Biochemist: What surface does this nanobody cover on its target, a bacterial acyl carrier protein?

The target sequence is: MGRKITFEEFRRIIAEELDVDESQVVPEASFVEDLLADSIRLVEMMLRLEEMGITIPVDVAWEVRTVGDAYRFYAEQVGGRTGP

The starting nanobody is: EVQLVESGGGVVQPGRSLRLSCAASGFTLSDFDMHWVRQAPGKGLEWIGNIDEGGTKNYNPSLKSLVTISRDDSTNTLYLQMNSLRAEDTAIYYCARFAIYDGDGGYSFFMLSWGKGTLVTVSS

Predicted structure:
């Protein structure tokens, strides 16, 4: 099944990994300031995103600010992005 | 420039122990939350554990009895000690640095910096 998950499915995964109420996981929410995620939860979230098709770059820092940024990054990778 | 270089991988027999190293440069290792992660062939990434700035260690519950994380501040090196190795421990092992930075407009980013990995093969 290569179907891209919806934002609603994505936010549920984020809420589960970060142990926050799903209602807090809106596109504008900052992982650090709004969701108050610690490093272990953020790292585990990033690993979960890899399972969903987001490649964690080796040798390049992956900078993430908001839930919407993360979903856009995921959607671009899974939604048929080809080549670099 | 932040650099992380893992070493110490290789072929090892089941039941043996192995210590992996992660040499850090461009930053002081003890100022950051450092993680070990691995990827077995054909599988996703698996979190092994971390050691935070204060020296507190946390481990994946399924690996807790097999692994110990430590660091040597004098050599700026992170270690992963693995014991009683099994075939399923065959993987590429990565160290990673977690950091938070302030950005424009008062927004914060988190960033994960990865090493290139070192391969451990557990085989008779």
């Amino acid at each position: 099944m290569g179907r891209k998950i919806t934002f609603e499915e994505f936010r549920r995964i984020i809420a589960e990994e970060l142990d926050v109420d799903e209602s807090q996981v809106v596109p504008e929410a900052s992982f650090v300031e709004d969701l108050l995620a610690d490093s272990i939860r953020l790292v585990e979230m990033m690993l979960r995103l890899e399972e969903m098709g987001i490649t964690i770059p080796v040798d390049v820092a992956w900078e993430v600010r908001t839930v919407g940024d993360a979903y856009r990054f995921y959607a671009e990778q899974v939604g048929g992005r080809t080549g670099p | 420039e932040v650099q992380l270089v893992e070493s110490g991988g290789g072929v090892v027999q089941p039941g043996r122990s192995l210590r992996l190293s992660c040499a850090a440069s461009g930053f002081t290792l003890s100022d950051f939350d450092m993680h070990w992660v691995r990827q077995a062939p054909g599988k996703g990434l698996e979190w092994i554990g971390n050691i935070d700035e204060g020296g507190t260690k946390n481990y994946n519950p399924s690996l807790k009895s097999l692994v110990t994380i430590s660091r040597d501040d004098s050599t700026n090196t992170l270690y992963l000690q693995m014991n009683s190795l099994r075939a399923e421990d065959t993987a590429i092992y990565y160290c990673a640095r977690f950091a938070i930075y302030d950005g424009d407009g008062g927004y914060s980013f988190f960033m994960l910096s990865w090493g290139k990995g070192t391969l451990v093969t557990v085989s008779s």

Structural biologist: It covers a largely hydrophobic helical face, including the target's Ser39, Ile40, Leu42, Val43 and Met46, and a neighbouring loop bearing Asp59, Glu63 and Arg65. Numbering runs sequentially along each chain, without an antibody scheme. All structures and binding effects here are computed, and would need experiments to confirm them.

Biochemist: Following D33R, Y107T and F110K, how does binding compare with the starting parent sequence?

Structural biologist: It is predicted to be far worse. In the parent, binder Asp33 hydrogen-bonds to target Ser39, binder Tyr107 rests on target Arg65, and binder Phe110 sits against the target's Phe31, Leu42 and Val64. The mutant cannot be placed reliably. Burying lysine in that greasy patch is plausibly costly, but the three changes cannot be separated.

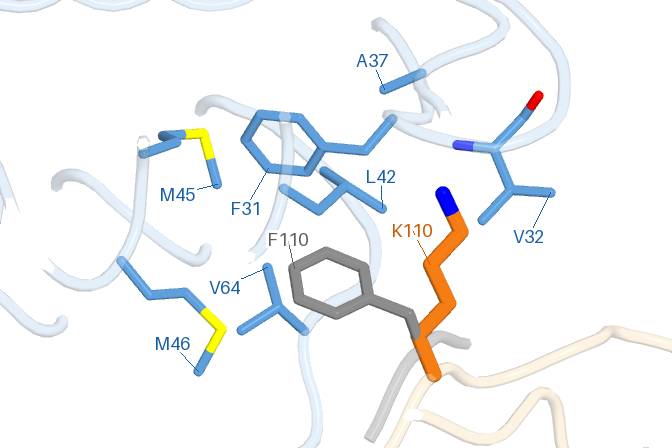
F110K laid onto the parent's pose, with the old side chain gray, the new one orange, and target residues including Phe31, Leu42 and Val64 blue. Dashes in these pictures mark polar contacts in a single prediction; the discussion ignores those that don't recur across predictions.

Biochemist: Is it true that G105D with F109S would leave binding unaffected?

Structural biologist: No, predicted binding rises, and this becomes the parent sequence. Binder Gly105 has no steady contact, whereas aspartate forms a salt bridge with target Arg65. Binder Ser109 keeps the phenylalanine's contacts with target Glu63 and Arg65 and adds a hydrogen bond to that glutamate. Polar groups seem to suit this charged loop, although binder Leu112 loses a backbone hydrogen bond to target Trp62.

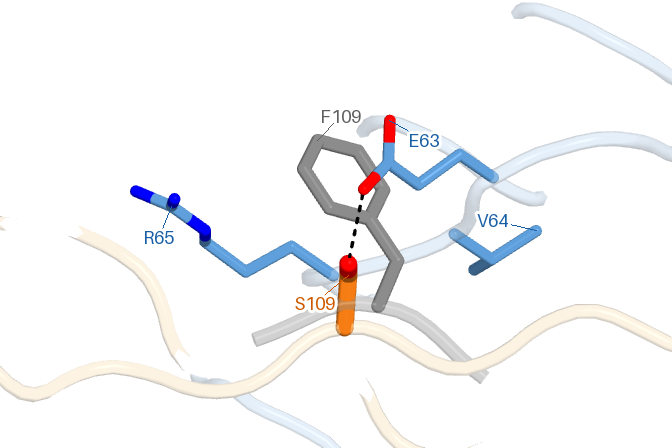
F109S beside target Glu63, Val64 and Arg65.

Biochemist: Which better describes the F98L, M111S mutant: stronger than its parent, or weaker?

Structural biologist: Stronger, by prediction, so both changes carry forward. Leucine at binder position 98 stays on target Ser39 and trades Leu42 for Val43. Serine at 111 meets target Asp59, where methionine lies on Ala61 and Trp62. The binder's Leu45 also gains a backbone hydrogen bond to target Glu51, so the smaller side chains may let the nanobody settle better.

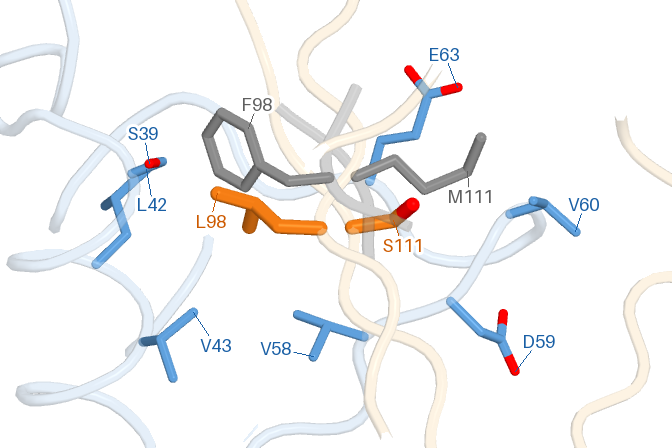
F98L and M111S with target Ser39, Leu42, Val43 and Asp59.

Biochemist: How is the thermodynamic favourability of binding affected by D33Q, Y101K and S108K?

Structural biologist: It falls steeply in the prediction. Binder Gln33 keeps the hydrogen bond to target Ser39, and binder Lys101 adds a salt bridge to target Glu63. However, binder Lys108 lacks serine's side-chain hydrogen bond to target Glu33, and binder Ser109 loses its bond to Glu63. Those losses may outweigh the new charge pair.

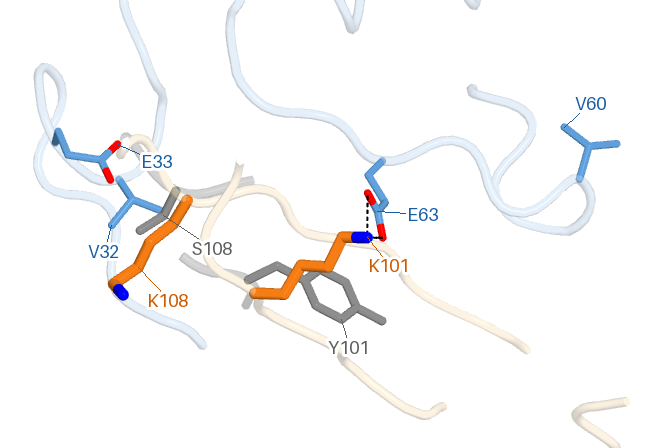
S108K and Y101K with target Val32, Glu33 and Glu63.

Biochemist: With S108Y and S111R, how does the binder compare with the parent sequence?

Structural biologist: Its computed binding is much worse. Binder position 111 leaves target Asp59 for a salt bridge with Glu63 and a hydrogen bond to the Trp62 backbone. Yet the side-chain hydrogen bonds from binder 108 to target Glu33 and from binder 109 to target Glu63 disappear again, suggesting that they matter.

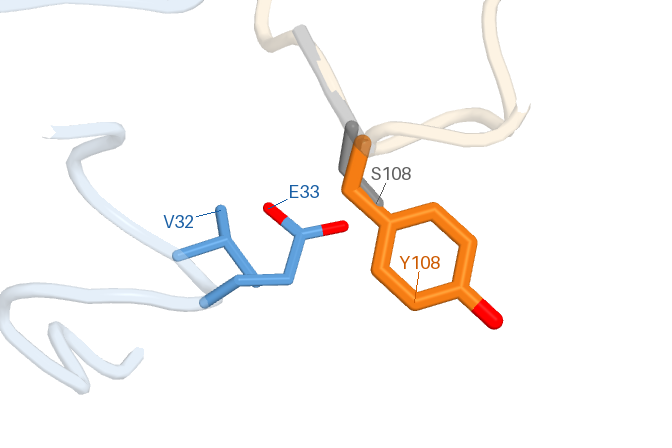
S108Y against target Val32 and Glu33.

Biochemist: Would E53K, Y101D and D102K leave binding as it is?

Structural biologist: No, modelled binding improves, making this the new parent sequence. The contacts do not readily explain it. Binder positions 53 and 102 have no steady target contact before or after, and Asp101 replaces tyrosine's packing on target Glu63 with a nearby like charge. Binder His35 does gain a hydrogen bond to target Ser39, so the benefit may be indirect.

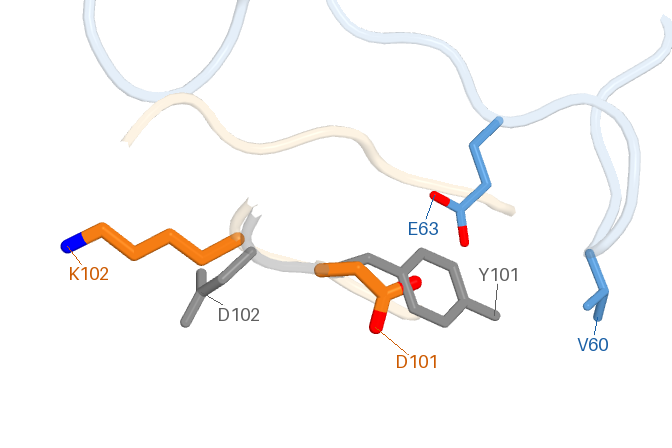
Y101D and D102K with target Val60 and Glu63.

Biochemist: Is the K57T, D101Y, S109G mutant a stronger or weaker binder than that parent?

Structural biologist: A far weaker one, as predicted. Binder position 57 has no steady contact either way, and Tyr101 again lies against target Glu63. Glycine at 109 gives up serine's hydrogen bond and only grazes target Val64 and Arg65, while binder Tyr107 leaves that arginine. A looser hold on the loop is a likely cause.

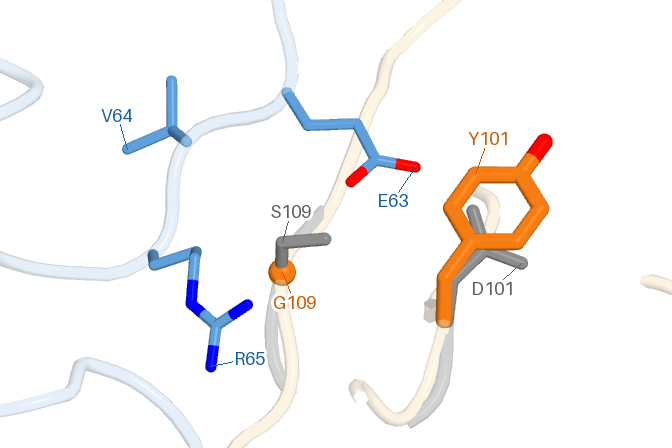
S109G and D101Y near target Glu63, Val64 and Arg65.

Biochemist: What do D33F, L98V and L112V do to the favourability of binding?

Structural biologist: It is predicted to go down. Binder Phe33 touches target Ser39 but cannot hydrogen-bond as aspartate does. The shorter valines lose target Leu42 and Val43 from position 98, and target Met46 from 112. Each change removes something, so any could contribute.

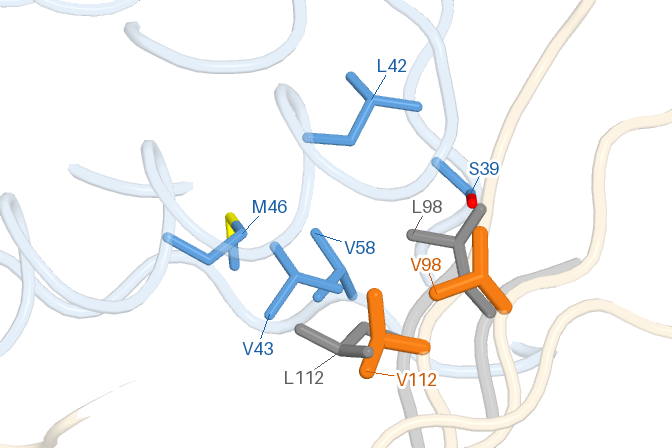
L98V and L112V with target Leu42, Val43 and Met46.

Biochemist: After L98Q and S111W, how does binding compare with the parent's?

Structural biologist: It is far worse in the model. Binder Gln98 hydrogen-bonds to target Ser39 but abandons Leu42 and Val43, while tryptophan at 111 meets target Ala61 and Glu63 instead of Asp59. The nanobody shifts, and its His35 loses Ser39. Polarity at 98, bulk at 111, or both may be responsible.

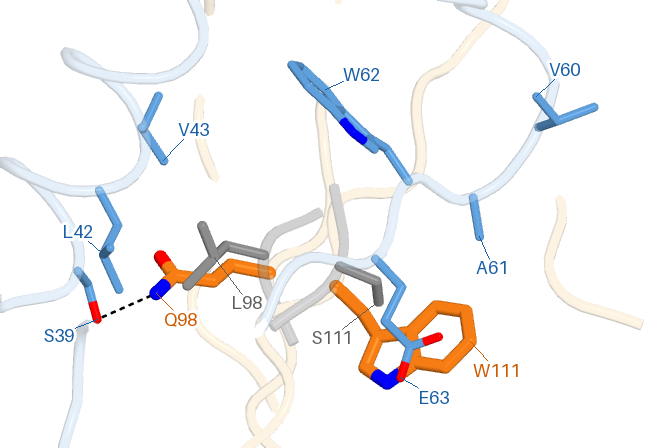
S111W and L98Q with target Ser39, Leu42, Ala61 and Glu63.

Biochemist: Is binding unaffected by N58M, R97Y and L98W?

Structural biologist: No, it is expected to drop sharply. Binder position 58 still touches target Ile40, and 97 loses only a glancing contact with target Val60. Of leucine's three target partners, binder Trp98 keeps just Val43. The binder moves and its His35 loses the hydrogen bond to target Ser39, perhaps because the large ring fits poorly.

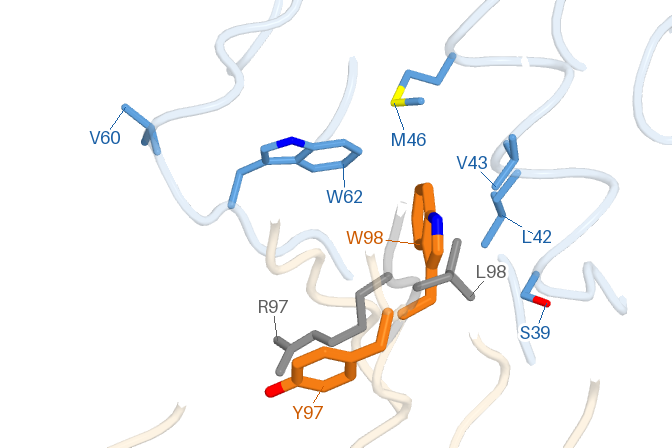
L98W and R97Y with target Ser39, Val43 and Val60.

Biochemist: Does L98F with L112V make a stronger binder than the parent sequence, or a weaker one?

Structural biologist: A much weaker one, computationally. Restoring binder Phe98 keeps target Ser39 and Leu42 but loses Val43, and binder Leu45 lets go of target Glu51. Binder Val112 still reaches target Met46 here. That hints at a preference for leucine at 98, without isolating it.

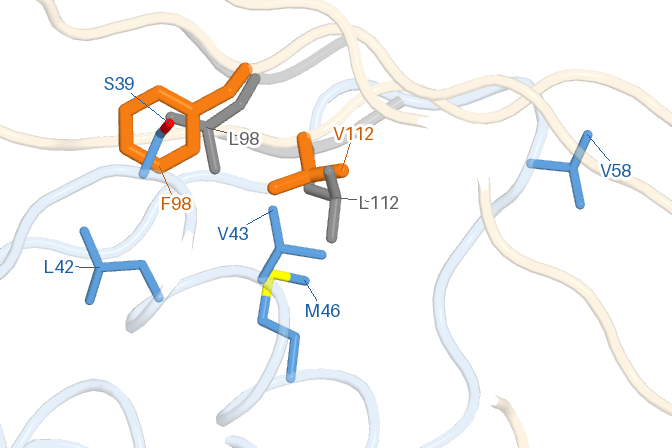
L98F and L112V beside target Leu42, Val43 and Met46.

Biochemist: How does the favourability of binding respond to K53I and S109K?

Structural biologist: The predicted fall is large. Binder position 53 remains without a steady contact. Lysine at 109 exchanges serine's hydrogen bond to target Glu63 for a salt bridge, but binder Tyr107 and Ser111 lose target Arg65 and Asp59, respectively. The long side chain may unsettle its neighbours despite its complementary charge.

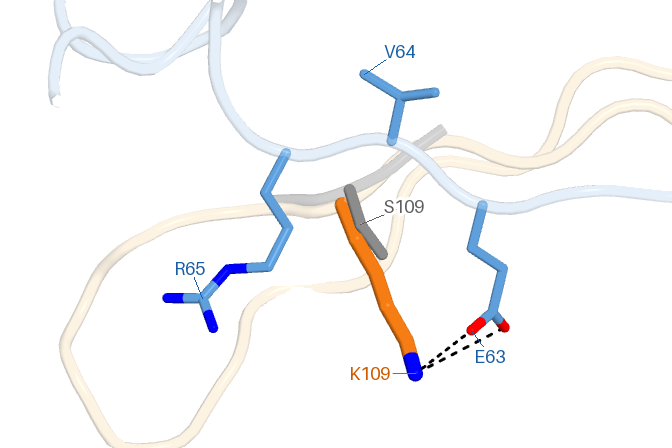
S109K beside target Glu63, Val64 and Arg65.

Biochemist: Following N58S, S109F and F110M, how does the mutant compare with its parent?

Structural biologist: It is predicted to bind far worse. Binder Ser58 scarcely reaches target Ile40, which asparagine rests against, and binder Phe109 cannot hydrogen-bond to target Glu63. Methionine at 110 keeps the phenylalanine's partners, yet the nanobody shifts and its Leu45 loses target Glu51. The damage may come from several places.

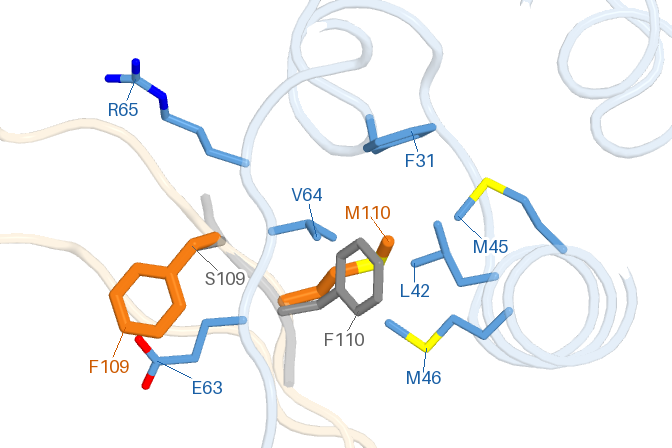
F110M and S109F with target Phe31, Leu42, Glu63 and Val64.

Biochemist: Is it true that D33N and L112E would make no difference to binding?

Structural biologist: No, computed binding drops greatly. In the parent, binder Asp33 hydrogen-bonds to target Ser39 and binder Leu112 lies on target Met46. A carboxylate would probably suit that hydrophobic spot poorly, but the mutant has no dependable structure from which to read contacts.

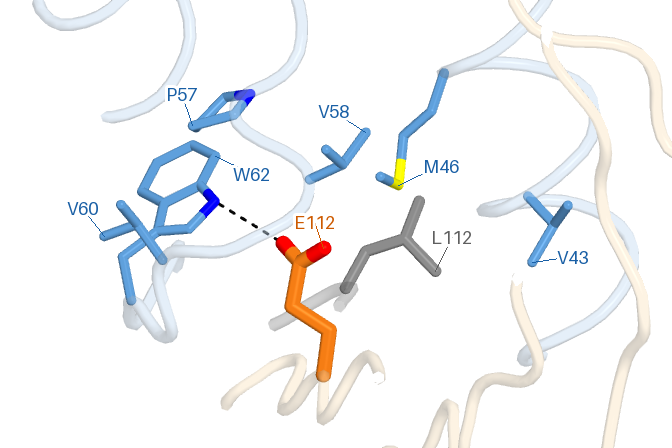
L112E with target Val43, Met46 and Val58.

Biochemist: Which describes the L98A, G106M mutant: stronger than the parent sequence, or weaker?

Structural biologist: Far weaker, the prediction says. Binder position 106 only brushes target Glu33 with either residue. Alanine at 98 loses target Leu42 and hardly reaches Ser39 or Val43, while binder His35 no longer packs against that serine. A methyl group seems too small to fill leucine's place.

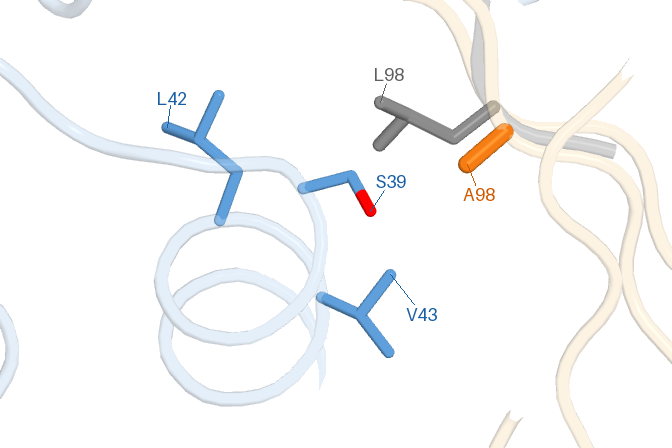
L98A facing target Ser39, Leu42 and Val43.

Biochemist: How do Y107F and S111D affect the thermodynamics of binding?

Structural biologist: Binding becomes much less favourable in the model. Binder Phe107 only skims target Glu33 and Arg65, where tyrosine packs against both. Binder Asp111 leaves target Asp59 for faint contact with Ala61 and Trp62. Repulsion between the aspartates is plausible, as is a role for tyrosine's hydroxyl among charged neighbours.

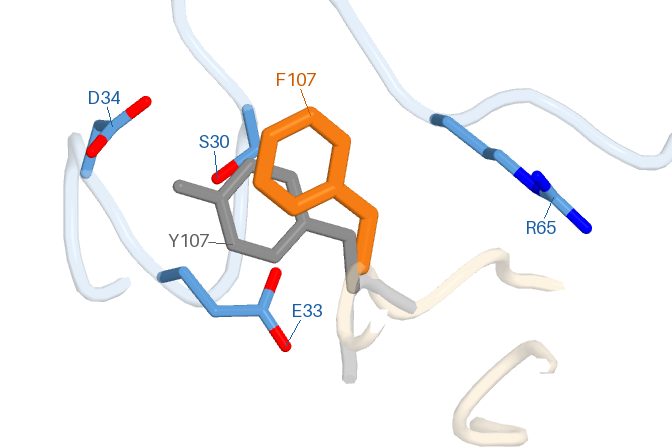
Y107F with target Glu33, Asp34 and Arg65.

Biochemist: With S108R and F110W, how does binding compare with the parent's?

Structural biologist: It is predicted to be comparable, so the parent sequence stays. Binder Arg108 replaces serine's side-chain hydrogen bond to target Glu33 with a salt bridge. Binder Trp110 keeps the phenylalanine's contacts and also reaches target Met45 and Val58. Both may be tolerated, or one may offset the other.

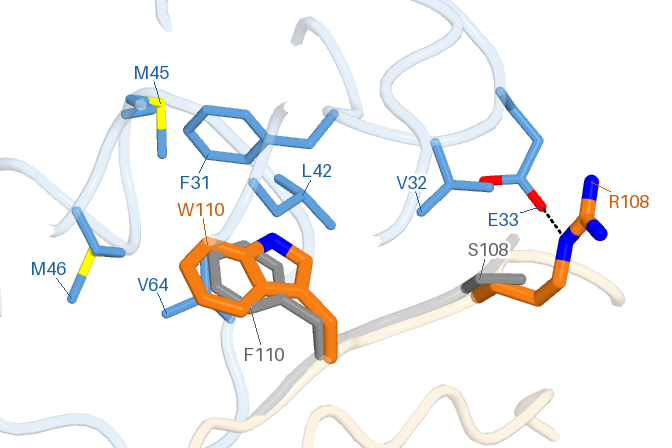
F110W and S108R with target Phe31, Glu33, Met45 and Val64.

Biochemist: Which design comes out best overall?

Structural biologist: The one carrying E53K, F98L, Y101D, D102K, G105D, F109S and M111S. It is predicted to bind far better than the start, with a confidently modelled interface.

Its sequence is: EVQLVESGGGVVQPGRSLRLSCAASGFTLSDFDMHWVRQAPGKGLEWIGNIDKGGTKNYNPSLKSLVTISRDDSTNTLYLQMNSLRAEDTAIYYCARLAIDKGDDGYSSFSLSWGKGTLVTVSS

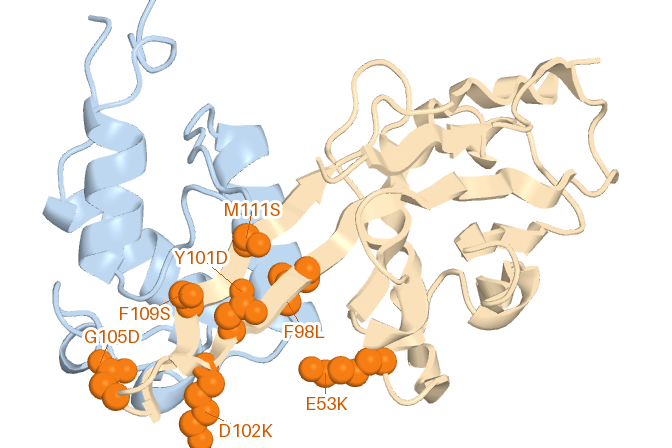
The final complex, with the target pale blue, the binder pale orange and side chains that differ from the start as orange spheres.

Biochemist: What does this target want from a binder?

Structural biologist: Because the changes come in groups, single-position preferences are inferences. The predictions favour a hydrophobic centre: an aromatic ring at binder 110 against target Phe31, Leu42, Met46 and Val64, with leucines at binder 98 and 112 on the helical face. The binder's Asp33 and His35 hydrogen-bond to target Ser39, while its framework Leu45 and Trp47 cover target Leu47 and Ile40.

Around that centre, they favour binder Asp105 and Tyr107 against target Arg65, and serines at binder 108, 109 and 111 facing target Glu33, Glu63 and Asp59. They disfavour charge at binder 110 or 112, smaller, aromatic or polar replacements for Leu98, and bulk at 109 or 111. A new salt bridge to this acidic target appears to be a poor trade when neighbouring contacts are lost with it.